Q: Which surface does this binder cover? The target is a phosphoserine phosphatase from Saccharomycodaceae.

Target sequence: MAYLTIIANNDSFDEKYLNEFLKINKLETFKQIVLSSNKAIRFELPENTDIFTQHDIQYPEDKPENLVAVVNNYNKFKPELAIFDMDSTLIYQEVIELIAFYANVEDKVKEITDRAMNNEIDFKESLTLRCSLLTGVPLETLYQEIIKKIVVTEGVPEFVKFLKGLGCKTGVISGGFEPFAKYIQQQLSLDYMKANNLVIEEGKLTGGLTGEIVDGQCKAVTLKRLAQENNIDIEKTLMVGDGGNDLLAMAAAGYGVAWNAKPAVQIQAPSRLNSKNMIDIAYIFGYNDEEIKNLI

Starting binder: MYLAYPVQLKTREAMNLMADEAERRLDVLKDYMELKIIPFPKDNTLFVIINTKPVGEKETIRRVSETVEELKKKYL

Structure prediction before any mutation:
Amino acid sequence: MAYLTIIANNDSFDEKYLNEFLKINKLETFKQIVLSSNKAIRFELPENTDIFTQHDIQYPEDKPENLVAVVNNYNKFKPELAIFDMDSTLIYQEVIELIAFYANVEDKVKEITDRAMNNEIDFKESLTLRCSLLTGVPLETLYQEIIKKIVVTEGVPEFVKFLKGLGCKTGVISGGFEPFAKYIQQQLSLDYMKANNLVIEEGKLTGGLTGEIVDGQCKAVTLKRLAQENNIDIEKTLMVGDGGNDLLAMAAAGYGVAWNAKPAVQIQAPSRLNSKNMIDIAYIFGYNDEEIKNLI
Amino acid sequence: MYLAYPVQLKTREAMNLMADEAERRLDVLKDYMELKIIPFPKDNTLFVIINTKPVGEKETIRRVSETVEELKKKYL
């Protein structure tokens, strides 16, 4: 049994666009399962039709950002472990950009990033170079200035509470720095946190990194390890991220979601969701507003 | 431990000479660390990157730091 979930991306459906969408996808006669009034609708798709998969979804010519459609095979998905990237996922910002502005090293950080994107240096090299630009910076001052600029993504607190209501373990695994991942872990009461460990001496950054470097492989291995340690079936795990370094973890998880990711990441990811409010993932999992409210 | 030392030189020639000399002088530490030297020619910045093994880590870092500081004085 396949399930199609459509979600309004701008508070409520544009009625004209919705009607055109239903017509072009031959859904006008299908029973609508209302998950959220004027916001989220689900359709049950018979298994024998093979007519409707994620690749079969057609959008009217002018595809406004006012609806998204997702096909999956879950009447209800109940994750037992959910792992999130931090930057551009749990929070709107890329923390390295905030740090670069604070430390007045934006141009150097951009150059390092460009060379990494051109495959002239690898991720570990890029991270180490960026960290070295912070040598001598007092950690507490940096921390206080950066957390002032962090904004949690809309719907994240609600989605985390929803997951906890399901009995799901939650965690953040970030290619960024431990102090900021820990801040977010505390703000959202996440069960697990892993990020890159900065070396601190006399309250100041040495520019060094210790411990395991958190790259894409590390994220995938860590997700699998956490599942095993908690006796959780890998098929009951969720990975949500926006970046290329999340792709291996998304593929390893039972359910992987590219969240508002760049086109290249969305193409490679097992699934994607381009929406404003992260609670929309709960609709994709088959929960209606009342069920969500009762779990928060 | 990963650590990098950024050094901005005045000219590309100075950057390249420092890179060559750093490689030679730090080779004696190869049993205690991995070394990579990465030039950024646009602004003549040289990064000396090390990944130290746990054994002798403090001493290795001290020797690398001293060498980088000596070379900075030489080529600035």

A: The binder lays three strands across a helical patch and neighboring loops. On the target, hydrophobic Ile112, Leu129 and Leu133 sit among charged Lys108, Glu111, Arg115 and Glu125, and a loop around Leu209 offers backbone hydrogen bonding. All structures and binding effects here are computed, not measured.

Q: The binder's Tyr2 touches the target's Thr128 and Ile213 and pairs with Leu209's backbone, while its Pro39 makes a backbone hydrogen bond to Arg115. What happens if we go with Tyr2 to Val and Pro39 to Trp?

A: Predicted binding gets much weaker, with no reliable placement on the target. Valine may cover too little surface, or tryptophan may crowd its neighbors; the two effects can't be separated.

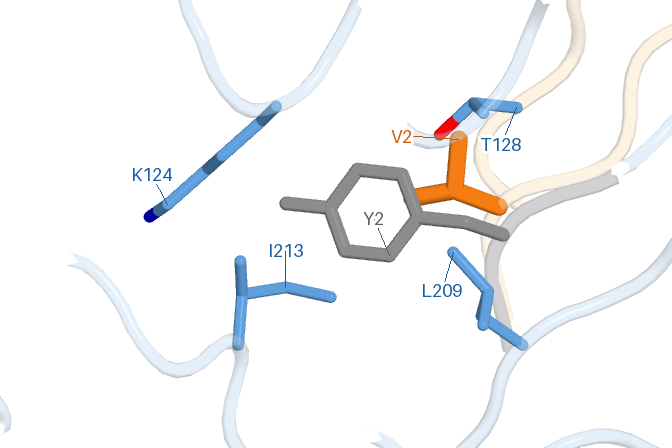
Tyr2 to Val near the target's Thr128, Leu209 and Ile213, with the old side chain gray, the new one orange and target residues blue. Dashes in these pictures mark polar contacts in a single prediction; the text goes by what most predictions agree on, which may be fewer bonds.

Q: The binder's loop residue Asp43 forms a salt bridge with the target's Lys108 but lies near negative Glu111. With Asp43 to Phe, does it hold on differently?

A: Yes, it is predicted to lose hold. The ring lies against the target's Asp107, Lys108 and Glu111. The binder's Gln8 gains a hydrogen bond to Lys108, but that probably doesn't repay losing a salt bridge and putting a nonpolar ring among charges.

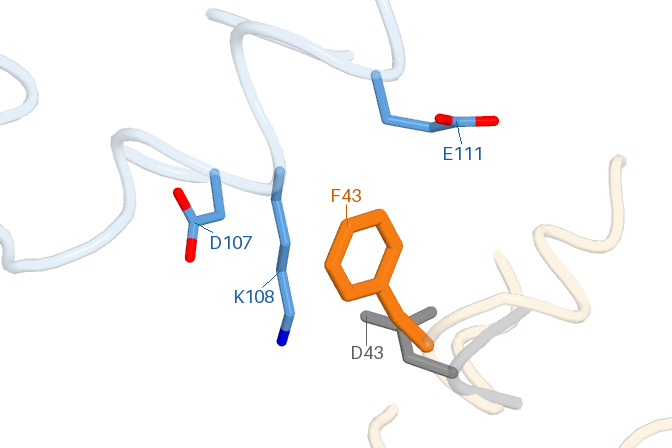
Asp43 to Phe beside the target's Asp107, Lys108 and Glu111.

Q: The binder's Leu3 rests against the target's Gly207, and Pro39 bonds to Arg115. After Leu3 to Lys and Pro39 to Lys, how well does it bind?

A: Better than before, the model predicts, so this becomes the baseline. Lys3 hydrogen-bonds to the backbone of the target's Thr206 and touches Gly208, Lys39 keeps the Arg115 bond, and the binder's Pro6 reaches Leu133. Lysine may suit that polar loop, and removing proline may help the second strand, but neither mutation is tested alone.

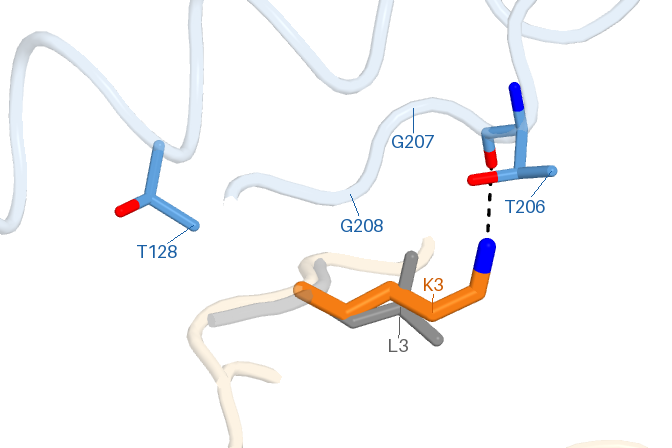
Leu3 to Lys beside the target's Thr206, Gly207 and Gly208.

Q: The binder's Phe40 contacts the target's Glu111, Ile112, Arg115 and Leu129, and its Phe47 contacts Lys108, Leu129 and Leu133. Which way does binding move with Phe40 to Tyr and Phe47 to Leu?

A: Sharply downward in the prediction, and no dependable complex emerges. Tyrosine may push a hydroxyl into a nonpolar spot, while leucine may leave space unfilled.

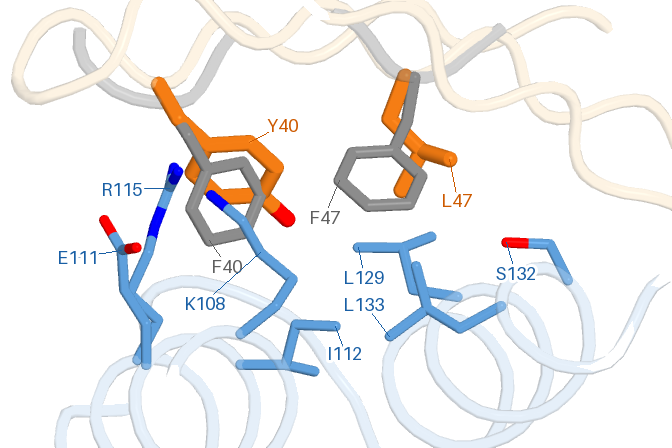
Phe40 to Tyr and Phe47 to Leu, laid onto the earlier pose near the target's Ile112, Arg115, Leu129 and Leu133.

Q: Ile49, on the binder's third strand, touches the target's Leu129. If I'm deciding whether to order Ile49 to Leu, is it better or worse than the baseline?

A: Better; predicted binding improves, and we keep it. Leu49 meets the target's Glu125 and Thr128 instead. The binder's Ile38 picks up Leu129, while Phe40 and Thr45 engage Lys108. Moving the side chain's branch outward probably lets the sheet settle more closely.

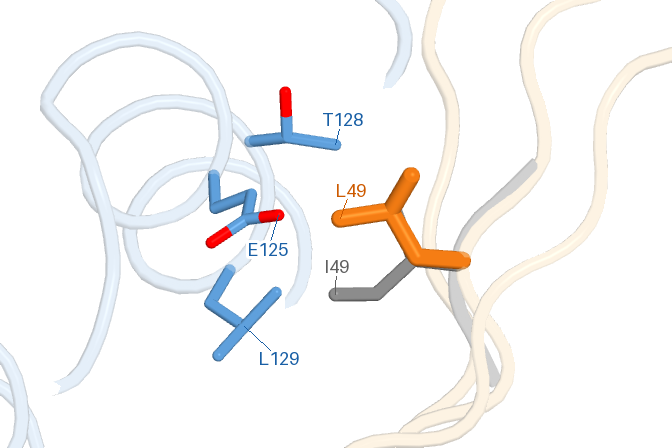
Ile49 to Leu near the target's Glu125, Thr128 and Leu129.

Q: The binder's Ala4 sits against the target's Thr128 and Leu129, and Phe40 now spans Lys108 to Leu129. Would Ala4 to Pro with Phe40 to Tyr bind better or worse?

A: Far worse than the baseline, as modelled, with the binding mode left uncertain. Proline lacks the backbone NH that strands use for pairing, so it may disrupt the sheet. Tyr40 is suspect again, but still not isolated.

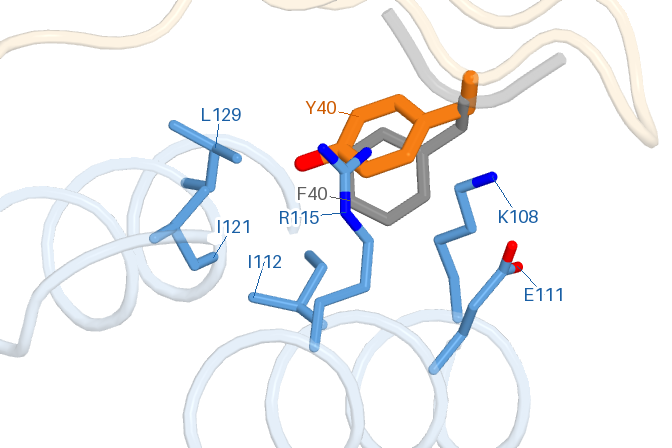
Phe40 to Tyr, laid onto the earlier pose near the target's Glu111, Ile112, Arg115 and Leu129.

Q: The binder's Pro6 touches the target's Leu133, and Phe40 reaches Ile112 and Leu129. What happens with Pro6 to Ser and Phe40 to Met?

A: Predicted binding gets much weaker. Ser6 only grazes the target's Ser132 and Leu133, and Met40 retains just Lys108 and Glu111. Both withdraw from hydrophobic residues, which likely explains the drop.

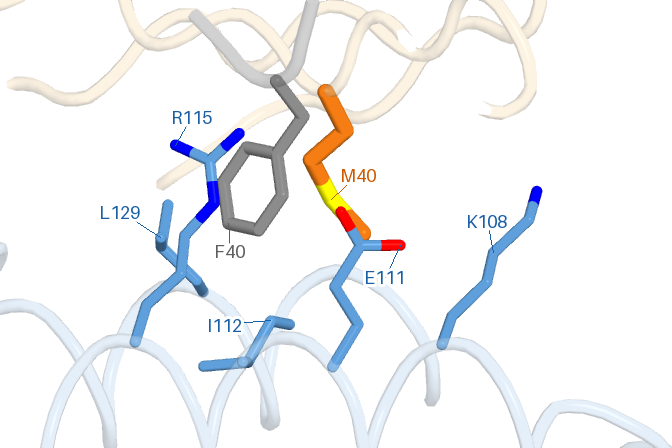
Phe40 to Met near the target's Lys108, Glu111, Ile112 and Leu129.

Q: The binder's Lys39 bonds through its backbone to the target's Arg115, which Phe40 also touches. Do Lys39 to Asp and Phe40 to Trp change its hold?

A: Yes, the modelled hold loosens. Asp39 keeps the backbone bond. Trp40 hydrogen-bonds to the target's Glu111 and still meets Ile112 and Arg115, but loses Lys108 and Leu129. The larger ring may fit less deeply, though the charge reversal could contribute.

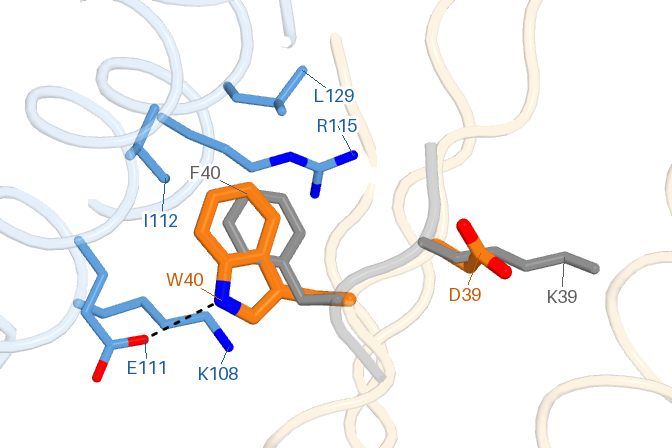
Phe40 to Trp and Lys39 to Asp near the target's Glu111, Ile112 and Arg115.

Q: The binder's Phe47 lies against the target's Lys108, Leu129 and Leu133. After Phe47 to Trp alone, how well does it bind?

A: Probably far less well, by the prediction. Trp47 keeps both leucines and trades Lys108 for Ile112, but the binder's Lys3, Pro6 and Ile38 each lose a contact. The extra bulk seems to unseat the surrounding sheet.

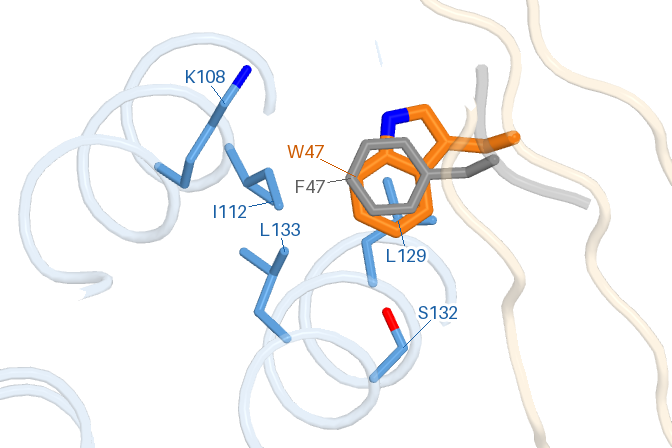
Phe47 to Trp near the target's Ile112, Leu129 and Leu133.

Q: On the binder's second strand, Lys36 forms a salt bridge with the target's Glu125, and Ile38 touches Ile121, Glu125 and Leu129. Which direction for Lys36 to Glu with Ile38 to Asn?

A: Steeply downward; the prediction finds no convincing way to dock. Glutamate would repel the target's Glu125, and asparagine would put a polar group against hydrophobic neighbors. Either could be responsible.

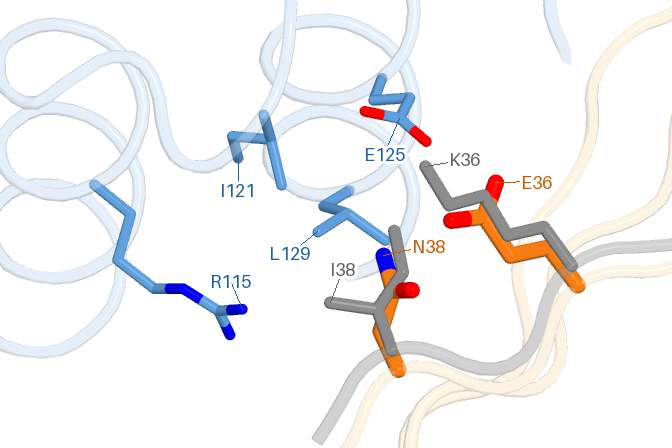
Ile38 to Asn and Lys36 to Glu near the target's Ile121, Glu125 and Leu129.

Q: The binder's Tyr2 contacts the target's Thr128, Leu209 and Ile213, and Phe40 covers Ile112 and its neighbors. Is Tyr2 to His with Phe40 to Ala a better or worse order?

A: Much worse; predicted binding drops. His2 preserves tyrosine's contacts, whereas Ala40 merely brushes the target's Arg115 and Asn119. The missing phenyl ring is the likelier cause.

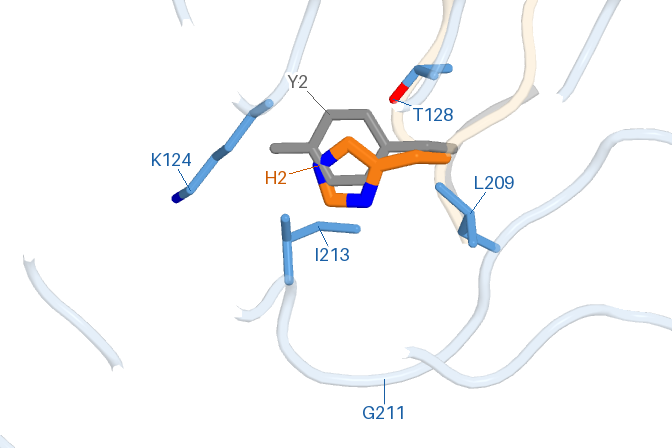
Tyr2 to His near the target's Thr128, Leu209 and Ile213.

Q: Next to Tyr2, the binder's Lys3 bonds to the target's Thr206 backbone and touches Gly208. Would Tyr2 to Arg with Lys3 to Arg bind better or worse?

A: Neither; it is predicted to be about the same, so the baseline stays. Arg2 keeps the target's Ile213 and the Leu209 pairing, despite nearing positive Lys124. Arg3 keeps Gly208 but loses the Thr206 bond. This edge may rely more on backbone pairing than on particular side chains.

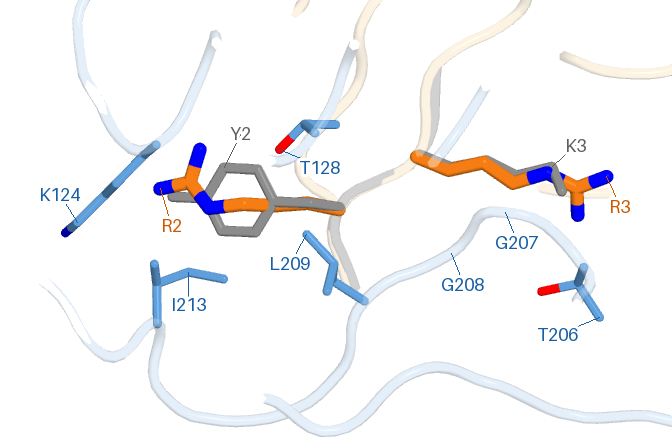
Tyr2 to Arg and Lys3 to Arg near the target's Lys124, Gly208, Leu209 and Ile213.

Q: The binder's Phe40 and Phe47 both touch the target's Lys108 and Leu129. What happens with Phe40 to Leu and Phe47 to Tyr?

A: Computed binding weakens greatly. Leu40 retains only the target's Arg115. Tyr47 hydrogen-bonds to Arg115 and touches Ile121 and Leu129, but leaves Lys108 and Leu133. The binder's Asp43 and Thr45 also engage Arg115, while its first strand loses contacts. Those polar gains apparently can't replace the hydrophobic fit.

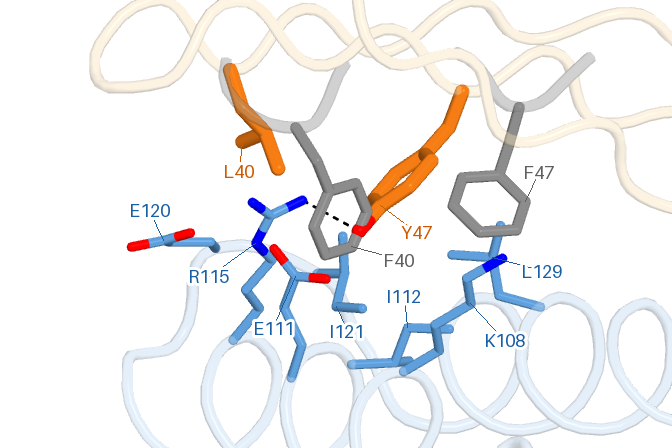
Phe47 to Tyr and Phe40 to Leu near the target's Arg115, Ile121 and Leu129.

Q: The binder's Phe47 bridges the target's Leu129 and Leu133. Does Phe47 to Met alone change its hold?

A: Yes, it is expected to lose much of it. Met47 touches only the target's Leu129, the binder shifts, and its Lys3, Pro6 and Ile38 lose contacts. Since larger tryptophan also fares badly, this spot seems to need phenylalanine's shape as well as hydrophobicity.

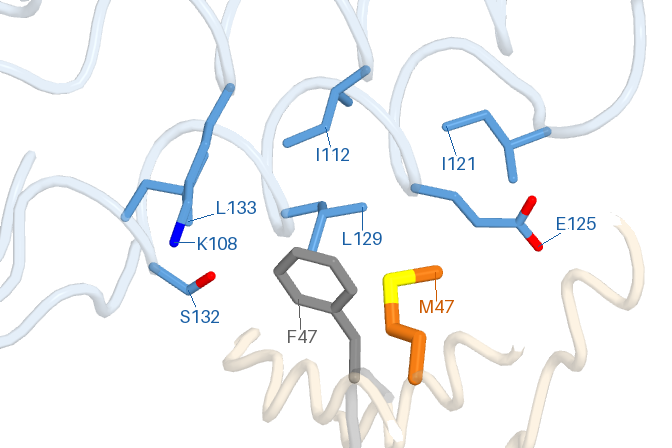
Phe47 to Met near the target's Lys108, Leu129 and Leu133.

Q: Arg24, in the binder's first helix, has no lasting contact with the target. After Arg24 to Glu, how well does it bind?

A: About as well as before, in the prediction, so it isn't kept. Glu24 makes no lasting contact either, and is presumably too distant for its charge to matter.

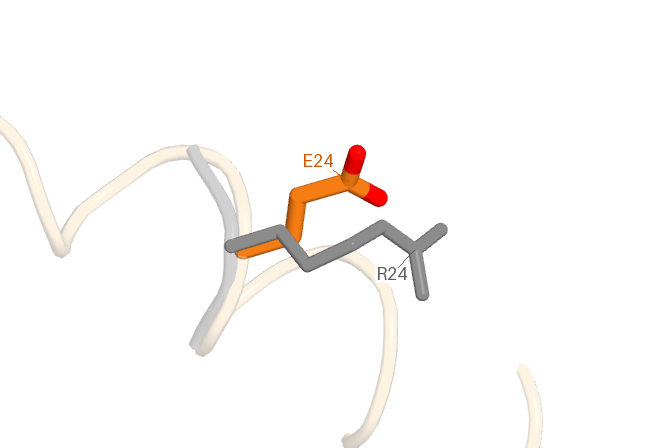
Arg24 to Glu, with no target residue close enough to draw.

Q: The binder's Leu49 touches the target's Glu125 and Thr128, while Ser65, in its second helix, makes no consistent contact. Which direction for Leu49 to Tyr with Ser65 to Glu?

A: Upward: predicted binding improves, and both mutations are kept. Tyr49 reaches the target's Glu125, Thr128 and Leu129 together, and Glu65 stays off the interface. The binder's Tyr2 gains Lys124, although the hydrogen bonds from Lys3 and Thr45 disappear. The ring's broader coverage is the likely reason, but Glu65 could help indirectly.

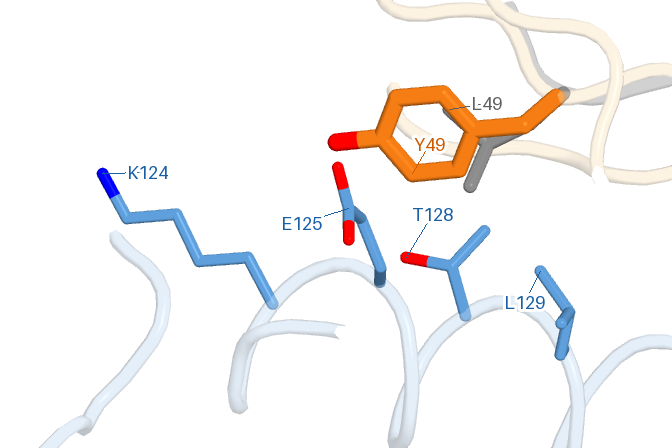
Leu49 to Tyr near the target's Glu125, Thr128 and Leu129.

Q: Which design is best overall?

A: That last one, carrying Leu3 to Lys, Pro39 to Lys, Ile49 to Tyr and Ser65 to Glu. It is predicted to bind far better than the start, with a confidently modelled interface.

Final binder: MYKAYPVQLKTREAMNLMADEAERRLDVLKDYMELKIIKFPKDNTLFVYINTKPVGEKETIRRVEETVEELKKKYL

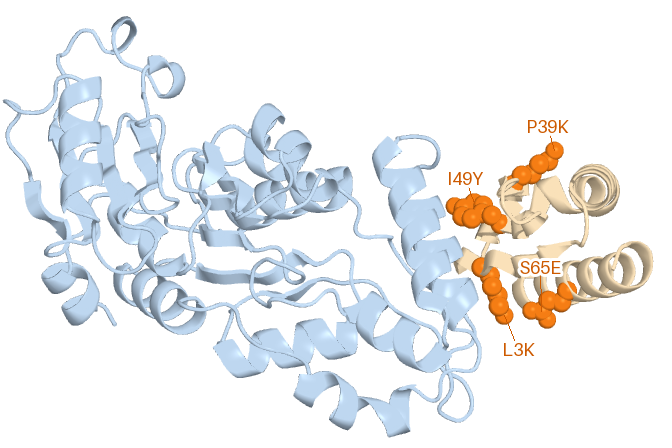
The final complex, with the target pale blue, the binder pale orange and side chains that differ from the start as orange spheres.

Q: So what does this target want from a binder?

A: The predictions favor phenylalanine at binder positions 40 and 47, covering the target's Ile112, Leu129 and Leu133. Every design replacing either fares worse, though only position 47 is changed alone. At binder position 49, they favor leucine or tyrosine reaching the target's Glu125 and Thr128.

Around that center, they favor keeping the binder's Asp43 opposite the target's Lys108 and, on evidence from paired mutations, Lys36 opposite Glu125, with nonpolar Ala4, Pro6 and Ile38 supporting the fit. Backbone bonds from binder positions 2 and 39 to the target's Leu209 and Arg115 survive several side-chain changes, and the best design has lysine at 3 and 39. The predictions argue against resizing the central rings, trading hydrophobic contact for hydrogen bonds, or breaking the flanking salt bridges.